# Nanobody mutations against an HPr family phosphocarrier protein

Target, an HPr family phosphocarrier protein from Lentisphaerota: MVAKKVVIKNRAGIHCRPSSAIMAEVDKFPDVSFELRAESGTASMHSILELLALGLQQGDEATLQATGKNEAEAIEIIAAAFEREYDFPPQN

Starting nanobody, numbered sequentially rather than by an antibody scheme: EVQLVESGGGLVRAGGSLRLSCAASLRTSELRTNAWGWFRQDPGKEREFVAAILWSGGRTSYPDSVKGRFTISKDNARNAVYLQMNNLKPEDTAVYYCAVDVKGNGSKYVKDYWGQGTQVTVSS

Folding the sequences together gives this model.
Amino acid sequence: MVAKKVVIKNRAGIHCRPSSAIMAEVDKFPDVSFELRAESGTASMHSILELLALGLQQGDEATLQATGKNEAEAIEIIAAAFEREYDFPPQN
Amino acid sequence: EVQLVESGGGLVRAGGSLRLSCAASLRTSELRTNAWGWFRQDPGKEREFVAAILWSGGRTSYPDSVKGRFTISKDNARNAVYLQMNNLKPEDTAVYYCAVDVKGNGSKYVKDYWGQGTQVTVSS
């Protein structure tokens, strides 16, 4: 098991669209289990409902945990997905 | 297998209130849940997140479109959740769906269950 702190960068937080994108990345690691621990609770990364229920907003901190084969590589990829921006502002 | 039954929908004038209920019917001896939620869907549109509550600790989460107007709550003894909807607007018109996740062995094996939906219609 490995753990990594993430800070939410998406300006609208982790709503349905970012959640779906992150879970698609998680599905690429079938031999790794992921959990996310936040102040509001713990969520499985395999349930959109649990992830949405955490209510993560821009600037929030959470701890990502990964357990399984190649967990060290997997956690870095999923952590980057959590810290990605999904809601780009309109271009001028 | 989990079955969810929504109730409390109906027709209400703008500015009014409704309270939705959702109860779980268990097929196994114990339902292992982490979160319950409400979603809504207009015909021809994508399902929209409305409210969620973490079963342990009771933390709630809402999108800005309903924050301050809607309140999700739970009843541990009845294995049920409620959605209190105040100051309703015509744009709140939709079919409202209750959802719950059920954990299997380990965190990787989680399944979400959905109800059949209850219609809420807000007239202007």

Every structure here, and every rise, fall or lack of change in binding, is a computed estimate rather than a measurement.

## CDR2 and CDR3

Problem: Binder L54, in CDR2, rests against target A53. Is L54N worth making?

Solution: Probably, as a gain in binding is predicted. N54 has no stable contact, so the gain is hard to explain locally. Elsewhere, binder R59 gains a hydrogen bond to the target S40 backbone and D112 meets target S47, while S107 and K108 each lose a contact. This mutant becomes the parent sequence.

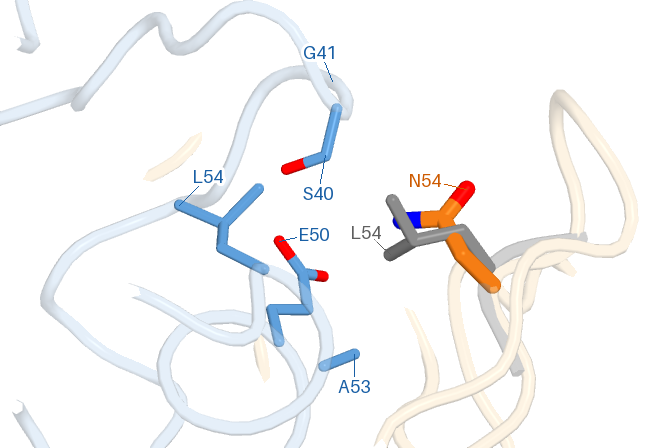
L54N near target S40, E50 and A53, with the old side chain gray, the new one orange and target residues blue. The close-ups each come from a single predicted structure, whose polar contacts are dashed; a bond that most other predictions lack is treated as absent in the text.

Problem: Binder G57 (CDR2) and G104 (CDR3) have no lasting target contacts. How does G57N/G104R alter recognition?

Solution: Predicted recognition worsens, and the mutant cannot be placed reliably on the target. Replacing glycine may restrict a loop's shape, but the two effects cannot be separated. The parent sequence stays.

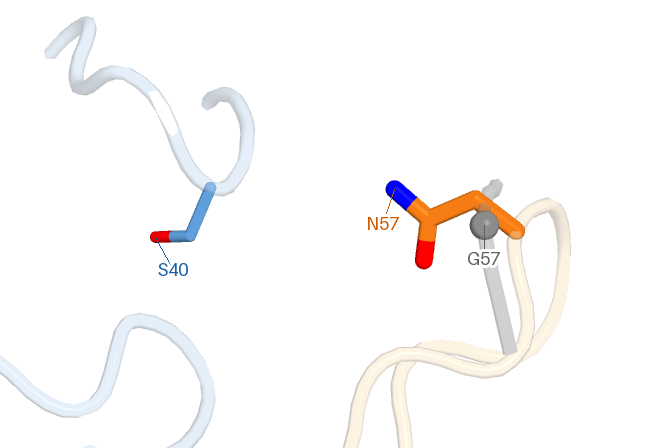
G57N near target S40, with the mutant overlaid on the parent complex.

Problem: Binder G57 is away from the target, while D112, in CDR3, hydrogen-bonds to target S47 and the I48 backbone. Does G57N/D112H hold on as well as the parent sequence?

Solution: Yes, and it is predicted to hold better. N57 grazes target S40 and G41, and H112 has no stable contact. Binder D101 shifts away from the like charge of target E50 and hydrogen-bonds to S47 and the I48 and L49 backbone. Removing one aspartate may free this site for the other, though neither mutation is tested alone. Both are carried forward.

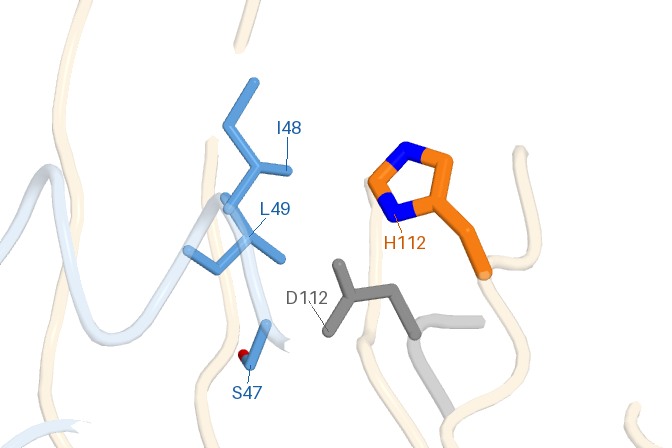
D112H beside target S47, I48 and L49.

Problem: Binder R59, in CDR2, lies against target S40 and hydrogen-bonds to its backbone, while Y109, in CDR3, has no consistent partner. Is R59S/Y109R worthwhile?

Solution: Not for binding, where essentially no change is expected. S59 keeps the backbone bond, suggesting that a short polar side chain can serve here, and R109 finds no partner. Neither mutation is kept.

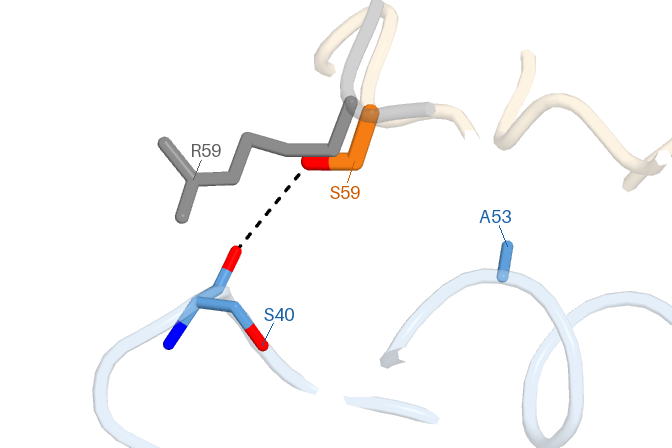
R59S near target S40 and A53.

## CDR3 at the start of a target helix

Problem: Binder D101 touches target S47 and L49, hydrogen-bonding to S47 and the I48 and L49 backbone. What does D101L do to recognition?

Solution: Predicted recognition worsens sharply. L101 leans on target L49 and E50 but cannot make those bonds, and binder S107 and V110 also lose contacts. Target I48 and L49 begin a helix, where exposed backbone NH groups probably suit a carboxylate. D101 stays.

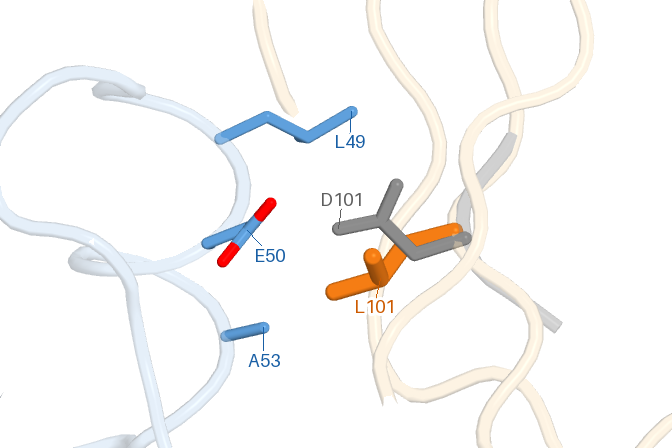
D101L near target L49, E50 and A53, with the parent overlaid on the mutant complex.

Problem: With D101Y replacing that same hydrogen-bonding aspartate, does the binder hold on as well?

Solution: No, its predicted hold is much weaker, and no dependable binding arrangement emerges. Tyrosine has a hydroxyl, but its bulky, uncharged ring probably cannot cap the helix as aspartate does. D101 stays again.

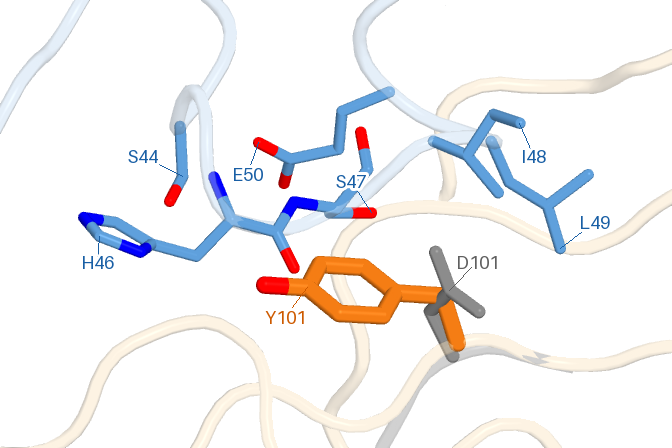
D101Y near target H46 through E50, with the mutant overlaid on the parent complex.

## The three loops around the helix

Problem: Binder N34, in CDR1, touches target E50. Binder K108, in CDR3, lies against target S33 and H46 and hydrogen-bonds to the P30 backbone. Is N34A/K108S worth trying?

Solution: Probably not, since binding is predicted to fall. A34 loses touch with E50, and S108 keeps S33 and H46 but loses the P30 bond. Binder S107 gains a bond to target S33, apparently too little to offset the shorter side chains. The parent sequence stands.

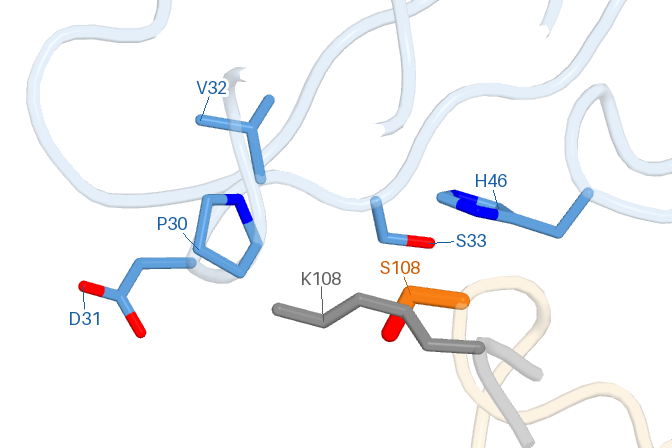
K108S near target P30, S33 and H46.

Problem: Binder N54 only brushes target T42, E50 and A53. How does N54F affect recognition?

Solution: Predicted recognition is about the same. F54 settles against target E50, A53 and L54, yet the added contact brings no clear benefit, suggesting that packing here contributes little. N54 is retained.

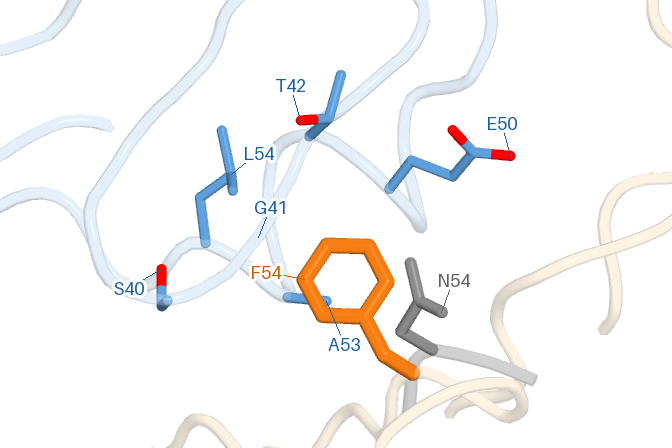
N54F near target E50, A53 and L54.

Problem: Binder K108 reaches target P30, S33 and H46, while Y109 has no regular contact. Does K108S/Y109R grip the target as well?

Solution: No, a weaker grip is predicted. Neither new residue engages the target, and binder S107 loses its backbone bond to target S44. Losing lysine's reach is a plausible cause, though it is not isolated here. The pair is dropped.

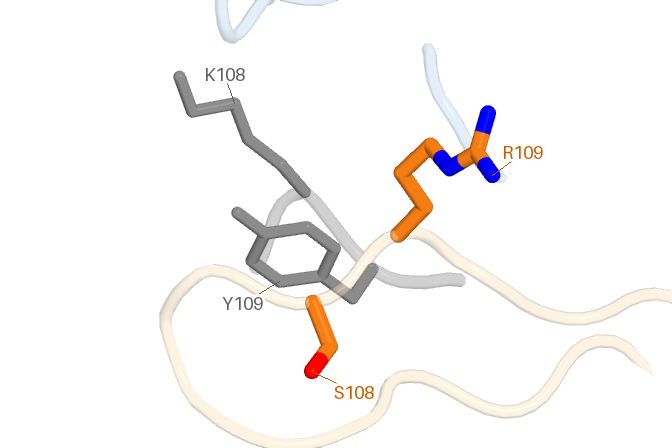
K108S/Y109R, with the parent overlaid on the mutant complex and no target residue close enough to draw.

Problem: Binder H112 has no persistent target contact. Is H112I a useful change?

Solution: Probably not, as a large fall in binding is predicted. I112 just grazes target I48, and binder D101 loses its bond to the target L49 backbone. The branched side chain may disturb how D101 meets the helix. H112 stays.

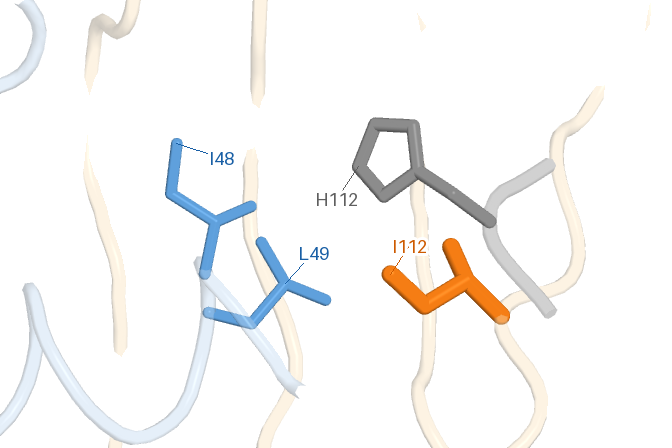
H112I beside target I48 and L49.

Problem: Binder A35, in CDR1, sits against target L49 and E50, and I53, in CDR2, brushes target A53. How does A35L/I53R change recognition?

Solution: Predicted recognition is far poorer, and the complex cannot be modelled with confidence. Leucine may crowd the helix, or arginine may upset CDR2. Neither is kept.

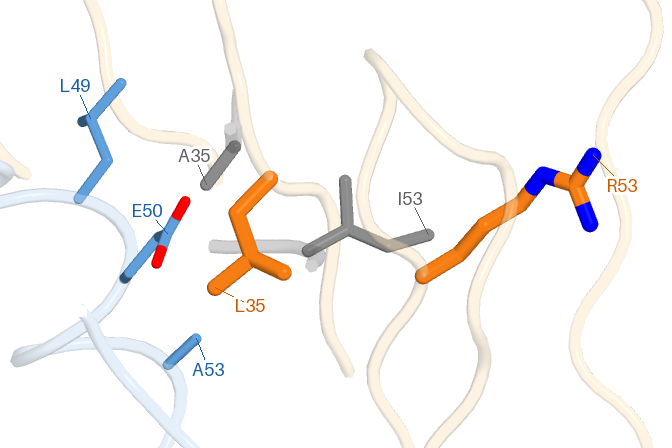
A35L/I53R near target L49, E50 and A53.

## CDR1 and CDR3

Problem: Binder E30, in CDR1, has no stable contact, while K108 reaches target P30, S33 and H46. Does E30S/K108P hold on as well?

Solution: No, it is expected to hold less well. S30 stays clear of the target, and P108 only skims target S33, S44 and H46. Binder N34 gains a bond to target E50, but the P30 bond and the S107 bond to target S44 vanish. Proline may constrain CDR3, although the pair leaves this uncertain. The parent sequence remains.

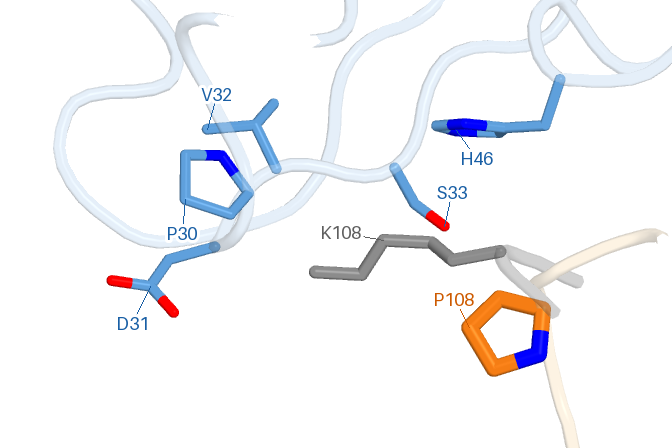
K108P near target P30, S33 and H46.

Problem: Binder Y109 has no settled partner, and its CDR3 neighbour V110 rests on target H46 and S47. Is Y109R/V110A worth making?

Solution: Probably, since a large gain in binding is predicted. R109 forms a salt bridge with target D27, lies against M23 and hydrogen-bonds to its backbone. A110 keeps S47 and forms a backbone-to-backbone bond with target H46. Binder N34 gains a bond to target E50, while S107 loses its bond to target S44.

R109 found no partner in the earlier mutants with V110, so the smaller alanine may let the loop bring it within reach. Neither mutation is tested alone, and both enter the parent sequence.

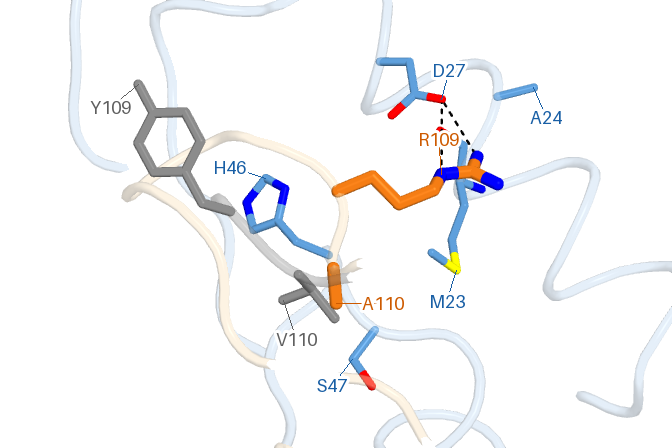
Y109R/V110A near target M23, D27, H46 and S47.

Problem: Binder T33, in CDR1, has no regular contact, and K108 now only grazes target H46. How does T33I/K108S alter recognition?

Solution: Predicted recognition falls steeply. I33 makes no stable contact, and S108 still grazes H46. Binder R109 gains a bond to target H46 but stops resting on M23, and N34 leaves target S47, suggesting that the loops shift. The pair is not kept.

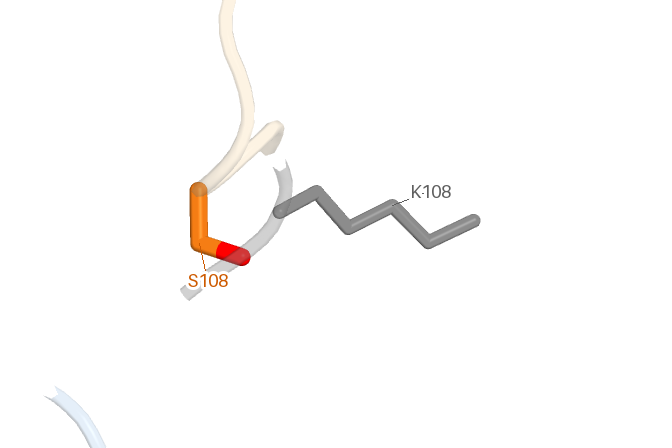
K108S within T33I/K108S, with the parent overlaid on the mutant complex and no target residue close enough to draw.

Problem: Binder A35 fits against target L49 and E50. Does A35V hold the target as well?

Solution: No, the modelled hold is much weaker. V35 touches the same residues and framework F39 gains target C16 and L52, but binder N34 loses target S47 and E50. As may happen with leucine, extra bulk probably displaces the helix. A35 stays.

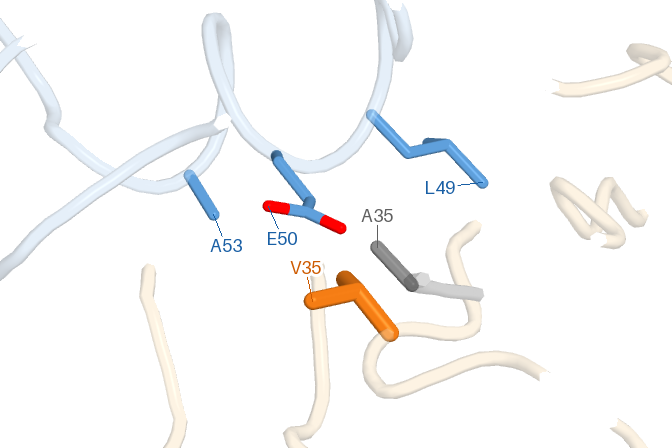
A35V near target L49, E50 and A53.

Problem: Binder K108 makes only glancing contact with target H46. Is K108S worthwhile on its own?

Solution: Probably not, as binding is predicted to drop sharply. S108 skims target S33, S44 and H46, and binder R109 and N34 shift as they do in T33I/K108S. This mutation alone therefore suffices for a large predicted loss, perhaps because lysine helps set the loop's shape. K108 stays.

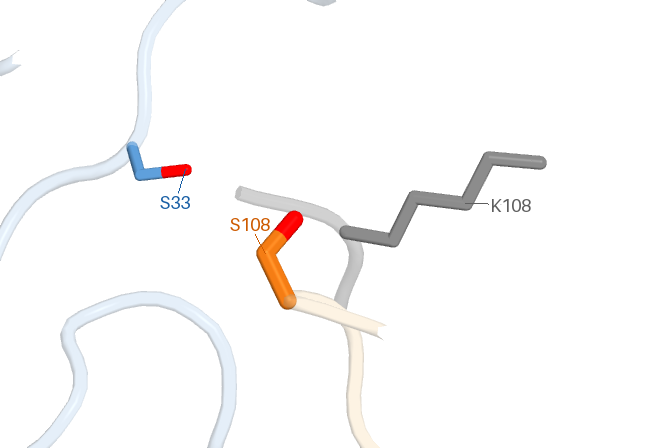
K108S near target S33, with the parent overlaid on the mutant complex.

## The interface as a whole

The best design carries L54N/G57N/Y109R/V110A/D112H. Its interface is modelled with confidence, and it is predicted to bind far better than the starting nanobody.

Its sequence: EVQLVESGGGLVRAGGSLRLSCAASLRTSELRTNAWGWFRQDPGKEREFVAAINWSNGRTSYPDSVKGRFTISKDNARNAVYLQMNNLKPEDTAVYYCAVDVKGNGSKRAKHYWGQGTQVTVSS

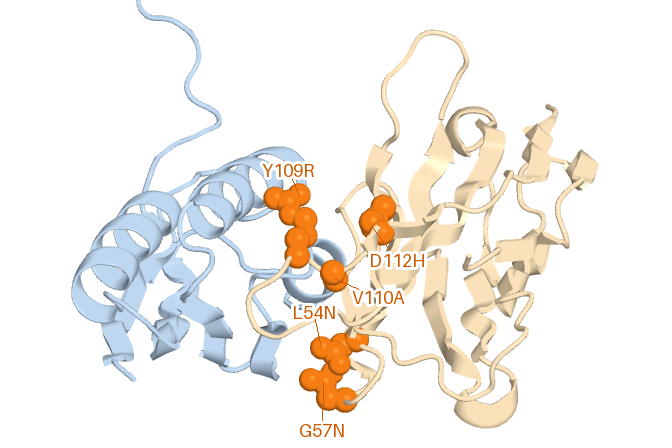
The whole complex, with the target pale blue, the binder pale orange and side chains changed from the start as orange spheres.

The predictions favor a close fit around the target helix from I48 to L54. Binder D101 supplies a carboxylate for target S47 and the helix's first backbone groups. Small A35 fits against target L49 and E50, while polar N34 and N54 hydrogen-bond to E50. Binder F39, F49, A52 and H112 cover target L49, L52, A53 and C16 between them, and S61 bonds to the L52 backbone.

Beside the helix, the predictions favor R109 together with small A110, placing a positive charge at target D27 and the binder's backbone against target H46. Binder positions 54 and 59 appear more tolerant.

The changes to avoid, on these predictions, are bulky uncharged residues at binder position 101, enlarging A35, isoleucine at 112 and shortening K108. Even a residue with little target contact may help position those that carry the interface.